User: How can a small protein grip a site that mixes an exposed strand edge, greasy helix faces and charges of both signs? The target is an XRE family DNA-binding transcriptional regulator from Gammaproteobacteria, and the binder is a 67-residue minibinder.

Target: MARLTPFGQAVRKHRVDRDETQSDIAHAVGVSVAFWSGIETGKKNISGDLLEKLSRHLGLPPEQASNLRHLADVSRAEVKINMQKLSNPSRELVLGFARKFEDGGLSEQQMARLRDILETED

Starting binder: SVSPDEVSLKPPGAERAEAFSLLRRMVRRLPRSGPAARRLIRRLVRVLIDSGDATSEYFEDLRERLQ

Modelled complex:
């Protein structure tokens, strides 16, 4: 049984109100119906570009589009990260950055430093 | 359930997908041993410390433990 996330429930209400199926939405935004079903159940994360296409298709005013973005964010599926090879201090470091990214605590300048550190091979 | 070698976490929102890519790269690079790994850790800790707030205090302690 596939349970809908808060995002999926909101999308279903919009498409049912428009007399549309999952297939109709998938076609309108340019993805397969299987992929779209995964979006509504939270098995797939919706990209920002795809969310914008959805909002345009649904004709949502800015407040409703913003609410849909919020629901998408809180409905994201958890991802397992394998830290098997990391020491405990390194695991703490990774979790520290994860919390900072979630909280939006890094400035663009700090994000640029982080990119430079991680994309520069030693 | 969660094994000691894994963590389950919710990735950042769709508009912050780069953050998740950087986390994955961080995990990939941190297993290296030796002076390069220590330099990488020190540089990464500096970014967190410079971000300020409660995270700074946490990572000052971590930096001391990594010495």
């Amino acid at each position: 049984m596939a349970r809908l996330t808060p995002f999926g429930q909101a999308v279903r209400k919009h498409r049912v109100d428009r007399d549309e199926t999952q297939s109709d939405i998938a076609h309108a935004v340019g993805v397969s119906v299987a992929f779209w079903s995964g979006i509504e159940t939270g098995k797939k994360n919706i990209s920002g570009d795809l969310l914008e296409k959805l909002s345009r298709h649904l004709g949502l005013p800015p407040e409703q589009a913003s609410n849909l973005r919020h629901l998408a964010d809180v409905s994201r599926a958890e991802v397992k990260i394998n830290m098997q090879k990391l020491s405990n201090p390194s695991r703490e470091l990774v979790l520290g950055f994860a919390r900072k990214f979630e909280d939006g605590g890094l400035s663009e300048q700090q994000m640029a430093r982080l990119r430079d550190i991680l994309e520069t091979e030693d | 359930s969660v094994s000691p070698d894994e963590v389950s976490l919710k990735p950042p929102g769709a508009e912050r997908a780069e953050a998740f890519s950087l986390l994955r790269r961080m995990v990939r690079r941190l297993p290296r041993s030796g002076p390069a790994a220590r330099r990488l850790i020190r540089r990464l800790v500096r970014v967190l410390i410079d971000s300020g707030d409660a995270t700074s205090e946490y990572f000052e302690d971590l930096r001391e433990r990594l010495q």

Advisor: The starting design pairs a short strand with the target's Val79 to Ile81 and lays three helices against the target's C-terminal helices. Every structure and outcome here is a model's prediction, not a laboratory measurement. Each variant is compared with the parent sequence, meaning the best design so far, and edits always name binder residues.

User: Should Ala14Ser/Leu22Lys/Leu23Ala/Tyr58Arg go into affinity maturation?

Advisor: No; it is predicted to undermine binding severely, and the model cannot place the binder reliably. In the parent's first helix, Leu22 covers target Leu114 and Leu118, while Leu23 covers target Phe97, Ala98 and Phe101. Charging one and shortening the other probably spoils this greasy contact, though no edit is isolated.

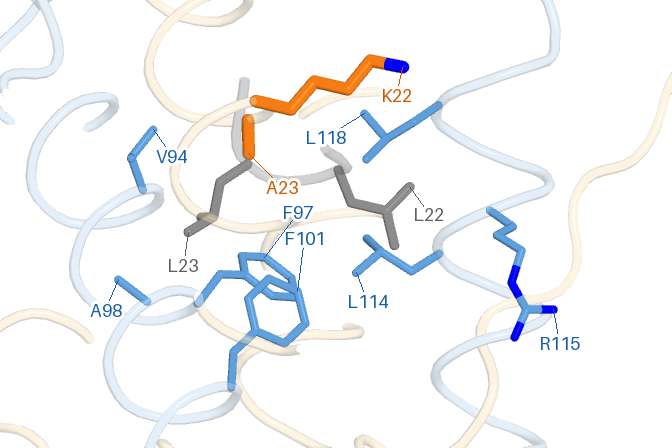
Leu23Ala and Leu22Lys laid onto the parent's pose near target Phe97, Phe101 and Leu118, with old side chains gray, new ones orange and target residues blue. Here and below, any dashes link polar atoms that lie close in one sampled model; the text counts only contacts that most of the models share.

User: Should Asp5Arg/Ser8Thr/Glu15Arg/Arg25Glu be avoided?

Advisor: No, it boosts predicted binding and becomes the parent sequence. Thr8 rests against target Glu78 and Lys80, which serine only grazed. Arg15 gives up glutamate's salt bridge to target Arg69 but pairs with target Glu108 and touches Met111. These gains may outweigh two unfavorable pairings: Arg5 sits near target Arg91, formerly aspartate's salt-bridge partner, and Glu25 near target Glu121.

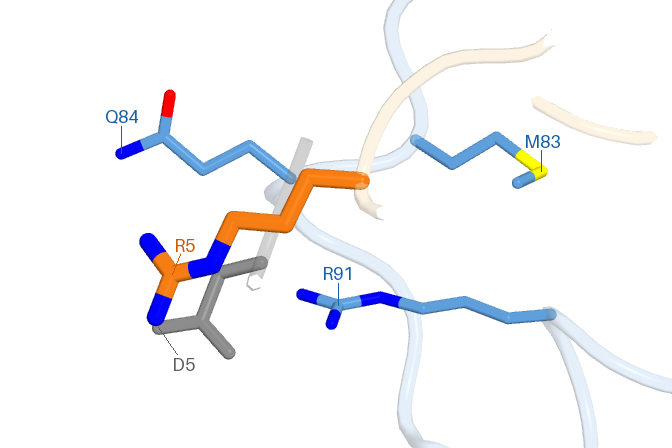
Asp5Arg beside target Met83, Gln84 and Arg91.

User: Judge Thr8Lys/Ala36Tyr/Ser51Gln: does binding drop?

Advisor: Yes, it drops in the prediction. Lys8 adds a salt bridge from the strand to target Glu78, but in the second helix Tyr36 loses most of alanine's contact with target Asp122, and Gln51 stays as peripheral as serine. An extra salt bridge does not guarantee a gain.

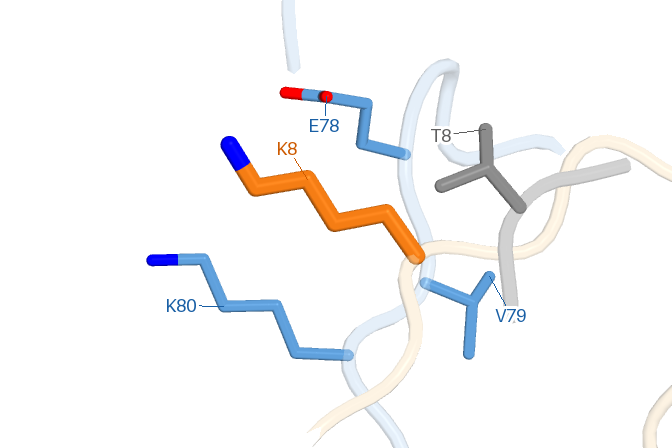
Thr8Lys beside target Glu78, Val79 and Lys80.

User: Is Glu6Pro/Leu23Lys/Glu25Asp a stronger binder, a weaker one, or no different?

Advisor: A much weaker one, by prediction, with no dependable arrangement of the complex. Lys23 would bring a charge into leucine's place among target Ile81, Phe97 and Phe101. Proline could also distort the strand where Glu6 lay against target Lys80.

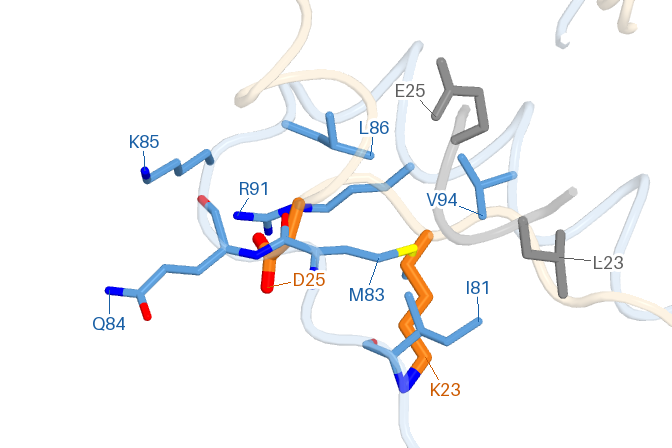
Leu23Lys and Glu25Asp laid onto the parent's pose, with target Ile81, Leu86 and Val94.

User: True or false: Ala14Lys/Arg15Met/Glu25Pro/Ser51Asn binds less tightly than the parent sequence.

Advisor: True, it is expected to bind less tightly. Met15 reaches target Phe101 but gives up arginine's salt bridge to target Glu108. Pro25 slips away from target Leu118 and may bend the first helix. Asn51 gains a hydrogen bond to target Gln110, while Lys14, like alanine, finds no lasting partner.

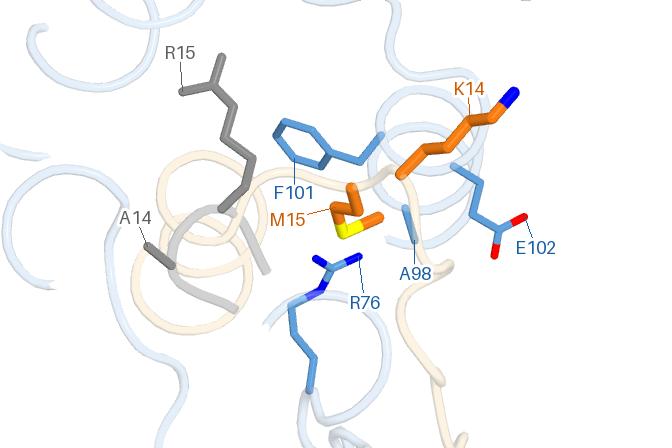
Arg15Met and Ala14Lys near target Arg76, Phe101 and Glu102, with the old binder laid onto the new pose.

User: Does Leu30Tyr/Val47Leu/Leu66Phe belong in affinity maturation?

Advisor: No; modelled binding falls sharply. Tyr30 trades target Leu93 for Leu86, Leu47 adds target Gln110 to valine's contacts, and Phe66 stays on target Pro89. The binder's Arg65 also loses its salt bridge to target Glu92. Three larger side chains may crowd the helices, but the contacts hardly explain so large a fall.

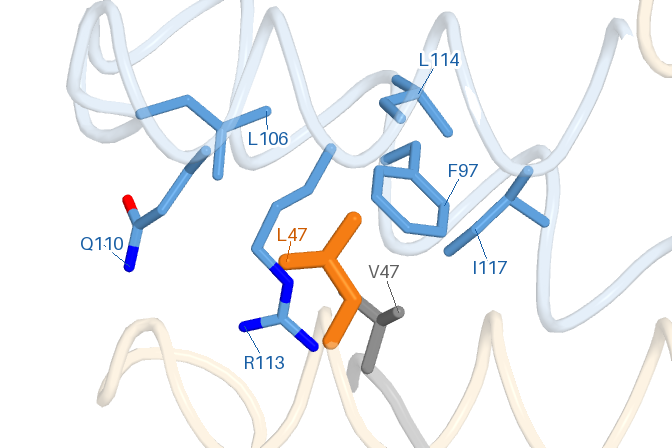
Val47Leu among target Phe97, Gln110, Arg113 and Leu114.

User: Is Glu6Asp/Ala36Tyr/Arg43Leu/Tyr58Trp one to avoid?

Advisor: Yes, predicted binding drops. Leu43 keeps target Ile117 but cannot form arginine's salt bridge to target Asp116, and Trp58 loses tyrosine's hydrogen bond to target Glu92. The shorter Asp6 only brushes target Lys80, and Tyr36 leaves target Asp122. All four give something up, so the cost may be shared.

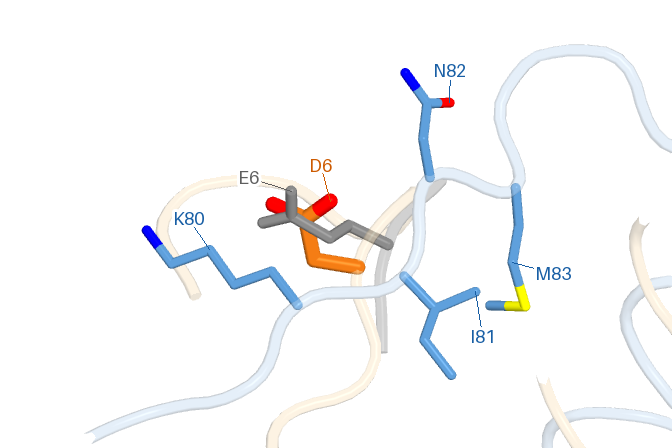
Glu6Asp beside target Lys80, Ile81, Asn82 and Met83.

User: Judge Ser3Phe/Lys10Arg/Tyr58Arg: does binding drop?

Advisor: No, it climbs in the prediction, and this becomes the parent sequence. Serine in the N-terminal loop touched only target Arg91, whereas Phe3 spreads across target Asn88, Arg91, Glu92 and Leu95. Arg10, where lysine was nearly idle, forms a salt bridge to target Glu78. Arg58 turns a hydrogen bond with target Glu92 into a salt bridge, despite nearby target Arg99. Its presence here suggests that it did not sink the first variant by itself.

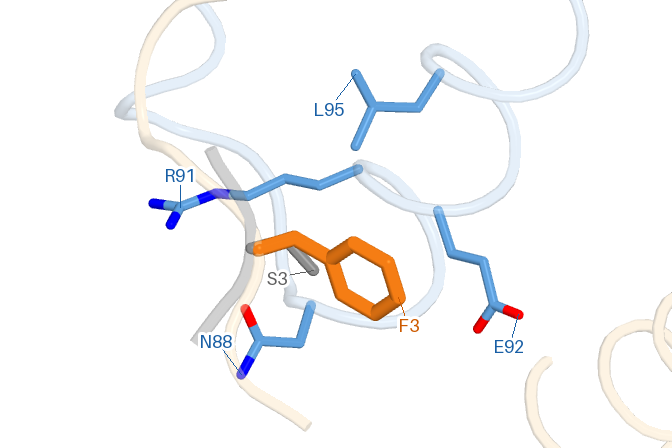
Ser3Phe beside target Asn88, Arg91, Glu92 and Leu95.

User: Sort Arg16Gln/Met26Ala/Leu44Ile: stronger, weaker or no change?

Advisor: Much weaker in the model, and the binder shifts position. Ala26 largely abandons methionine's contacts with target Phe97, Leu114 and Leu118. Ile44 loses target Phe97, Ile117 and Leu118, suggesting that shape matters as well as greasiness. Gln16 bonds to the backbone of target Leu106, whereas arginine held that of Arg76 and Ala77.

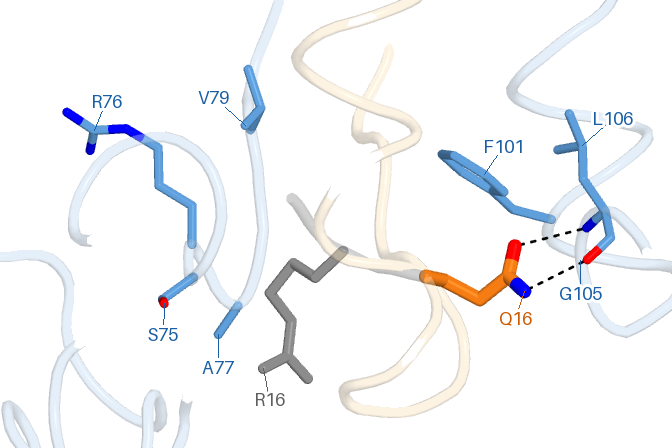
Arg16Gln with target Arg76, Ala77, Gly105 and Leu106.

User: True or false: Arg5Gln/Arg32Val/Arg43Gln binds less tightly than the parent sequence.

Advisor: True, predicted binding is weaker. Gln5 removes the like-charge pairing with target Arg91 and adds a hydrogen bond to target Gln84. However, Val32 and Gln43 give up salt bridges to target Glu121 and Asp116, respectively. The target's acidic C-terminal end seems to suit positive partners.

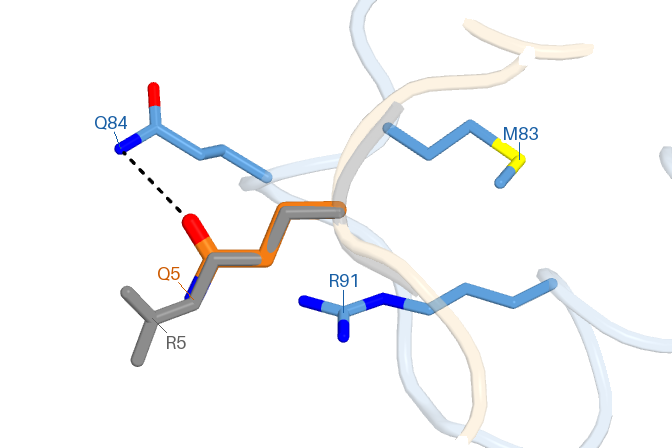
Arg5Gln beside target Met83, Gln84 and Arg91.

User: Should Glu18Tyr/Arg32Gln/Leu62Ser go into affinity maturation?

Advisor: No; it is predicted to undermine binding. Tyr18 keeps target Met111 and Arg115, but a hydrogen bond replaces the salt bridge to the latter. Gln32 lets go of target Glu121. In the third helix, small, polar Ser62 cannot cover target Pro89 and Leu93 as leucine did.

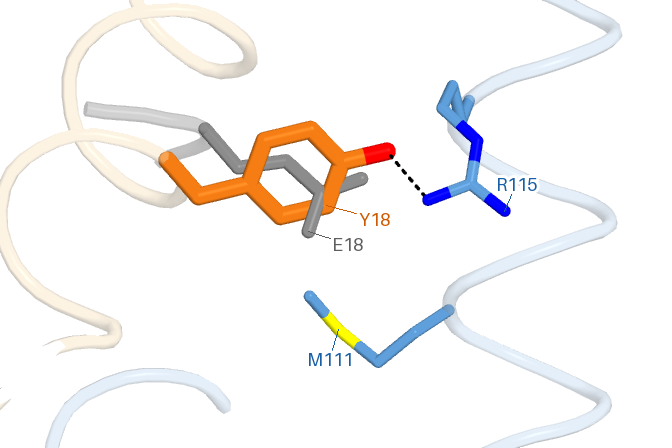
Glu18Tyr beside target Met111 and Arg115.

User: Should Phe3Ile/Leu48Thr/Ser51Asp/Arg65Met be avoided?

Advisor: Yes, computed binding drops steeply. Ile3 no longer reaches target Leu95, and Thr48 keeps target Phe97 but loses Leu93 and Gly96. Asp51 lacks serine's hydrogen bond to target Lys100, and Met65 lacks arginine's salt bridge to target Glu92. All these losses fall along one target helix, so they may compound.

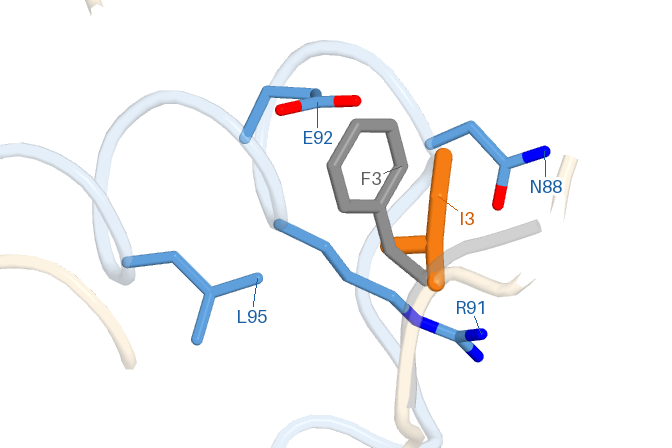
Phe3Ile beside target Asn88, Arg91, Glu92 and Leu95.

User: Judge Leu9Ile/Leu22Gln/Leu44Glu/Arg58Lys: does binding drop?

Advisor: Yes, predicted binding collapses, and no credible complex emerges. Leu22 and Leu44 both lay against target Leu118, with target Phe101 and Phe97 as further partners. Glutamine and especially charged glutamate are probably costly to bury there. Their likely effect hides whatever Ile9 does in the strand or Lys58 does near target Glu92.

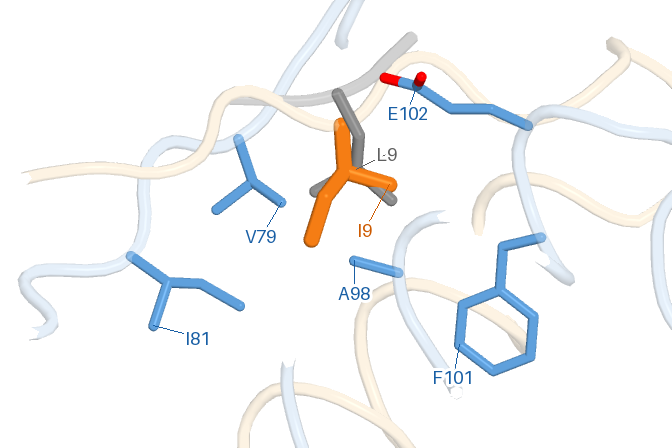
Leu9Ile near target Val79, Ile81 and Ala98.

User: Which bin takes Phe3Leu/Arg29His/Asp50Ile: stronger, weaker or no change?

Advisor: Weaker, by a large predicted margin. Arg29 hydrogen bonded to the backbone of target Ile117, Leu118 and Thr120, apparently capping that helix's end, while His29 merely touches target Asp122. Leu3 falls short of target Leu95, and Ile50 loses a backbone-mediated hydrogen bond with target Gln110.

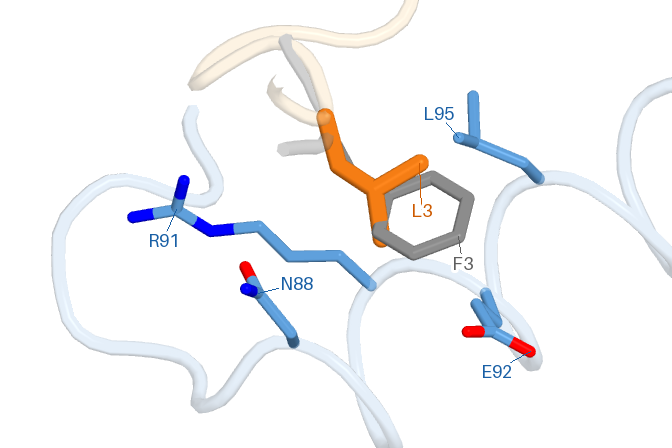
Phe3Leu beside target Asn88, Arg91, Glu92 and Leu95.

User: True or false: Arg15Thr/Phe20His/Leu23Ala/Arg58Leu binds less tightly than the parent sequence.

Advisor: True, far less tightly in the model. Ala23 retains target Ile81 but no longer reaches Phe97, Ala98 or Phe101, probably leaving a cavity. The more polar His20 keeps target Val79 and loses Ile81. Thr15 leaves target Met111, and Leu58 forfeits the salt bridge to target Glu92.

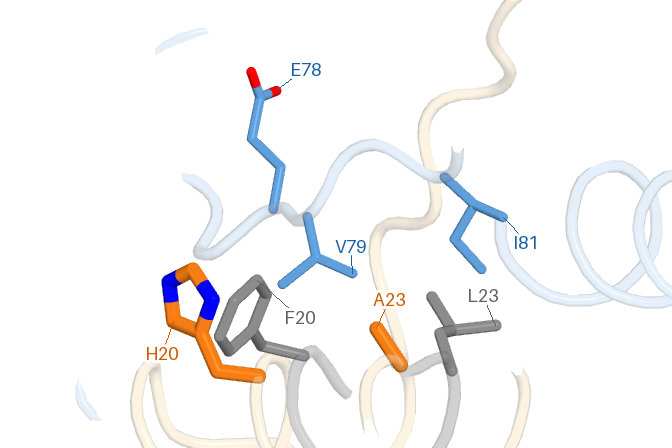
Phe20His and Leu23Ala near target Glu78, Val79 and Ile81, with the old binder laid onto the new pose.

User: Is Arg28Glu/Arg43Glu/Leu44Thr/Ser51Gly worth taking into affinity maturation?

Advisor: No; predicted binding suffers badly, and the binder settles differently. The charge reversals remove salt bridges to target Glu121 and Asp116. Thr44 keeps only target Ile117 from leucine's broad nonpolar patch, and Gly51 has no hydroxyl to offer target Lys100. Both charge pairing and hydrophobic fit appear to suffer.

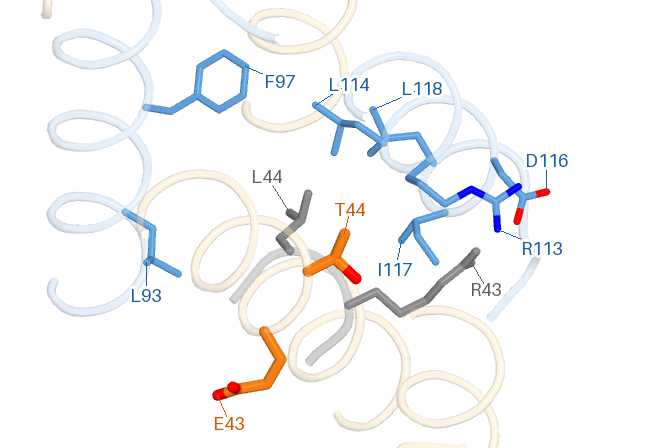
Leu44Thr and Arg43Glu near target Leu93, Phe97, Asp116 and Ile117.

User: Should Arg16Ser/Ala17Met/Pro31Met be avoided?

Advisor: Yes, binding is expected to drop. Ser16 seems too short for arginine's bonds to the backbone of target Arg76 and Ala77, and Met17 loses alanine's contact with target Val74. The first helix thus releases this part of the target, and Met31's added contact with target Lys85 apparently does not compensate.

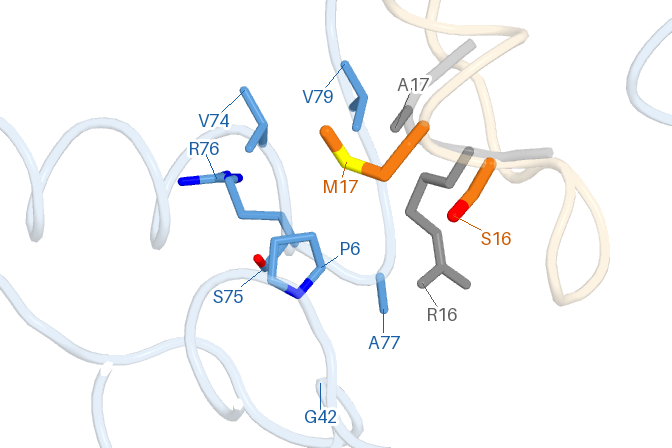
Arg16Ser and Ala17Met near target Val74, Arg76, Ala77 and Val79.

User: Judge Ser1Ala/Phe3Leu/Leu48Met/Arg58Lys: does binding drop?

Advisor: Yes, modelled binding drops, although these edits are fairly conservative. Leu3 again misses target Leu95, and Met48 trades target Leu93 for Lys100. Lys58 touches target Glu92 without arginine's salt bridge, yet remains near the like charge of target Arg99. Position 1 has little contact to lose.

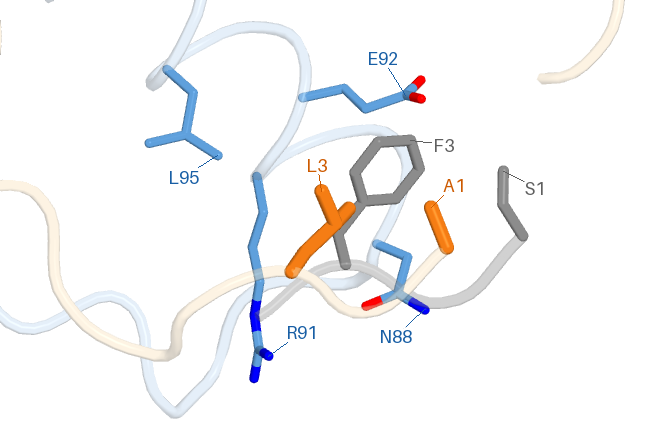
Phe3Leu and Ser1Ala near target Asn88, Arg91, Glu92 and Leu95.

User: Sort Arg15Gln/Arg39Met/Val45Thr/Leu48Phe: stronger, weaker or no change?

Advisor: Weaker, by prediction. Met39 loses arginine's salt bridge to target Asp122. Phe48 leaves target Gly96 and reaches Lys100 and Leu106, while Gln15 adds a bond to that leucine's backbone. Thr45, like valine, only skims target Leu93. The binder's N-terminal loop also loses contacts, so the larger ring may unsettle the fit.

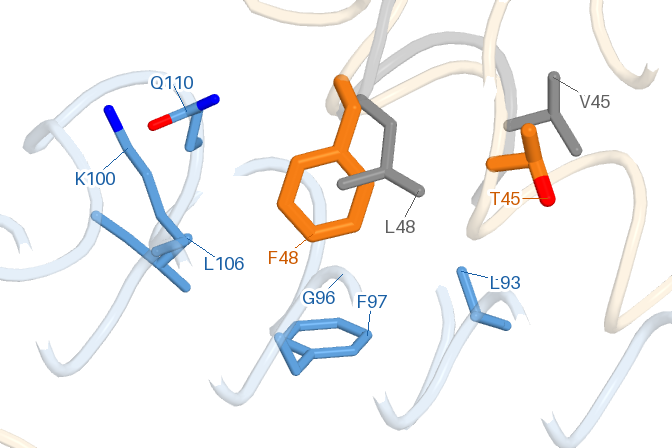
Leu48Phe and Val45Thr near target Leu93, Gly96, Phe97 and Lys100.

User: Which design comes out best, and what does this target want?

Advisor: The best predicted binder carries Asp5Arg/Ser8Thr/Glu15Arg/Arg25Glu plus Ser3Phe/Lys10Arg/Tyr58Arg, and its interface is modelled with confidence.

Final binder: SVFPREVTLRPPGARRAEAFSLLREMVRRLPRSGPAARRLIRRLVRVLIDSGDATSERFEDLRERLQ

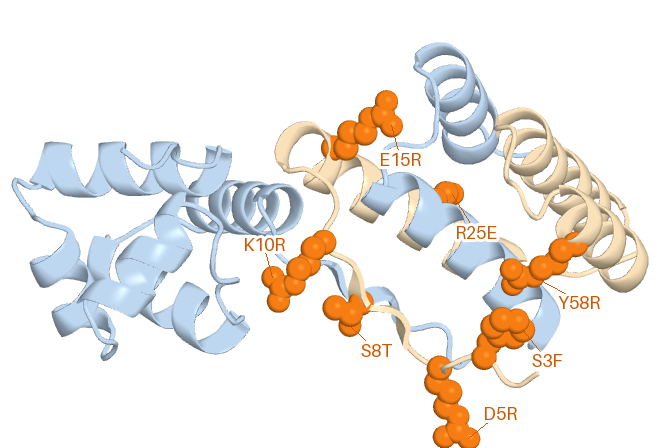
The whole final complex, with the target pale blue, the binder pale orange and side chains that differ from the start as orange spheres.

Advisor: Edits always come in groups, so preferences at single positions are inferences. The predictions favor a close-fitting hydrophobic center: binder Leu22, Leu23, Met26, Leu44 and Leu48 over target Leu93, Phe97, Phe101, Leu114 and Leu118. Every variant that alters Leu22, Leu23 or Leu44 fares far worse. Beside this center, they favor binder Val7 and Leu9 pairing with the target strand, Phe20 covering its Val79 and Ile81, and an aromatic ring at binder position 3 reaching target Leu95.

Around the rim they mostly favor arginine. Binder positions 10, 58 and 65 meet target Glu78 and Glu92, positions 28, 32, 39 and 43 meet the acidic C-terminal end, and positions 16 and 29 bond to target backbone. Binder Glu18 supplies the opposite charge for target Arg115.

The predictions argue against shrinking the central side chains or making them polar, enlarging several at once, putting proline into the strand or first helix, and removing the arginines that face the target's acidic end.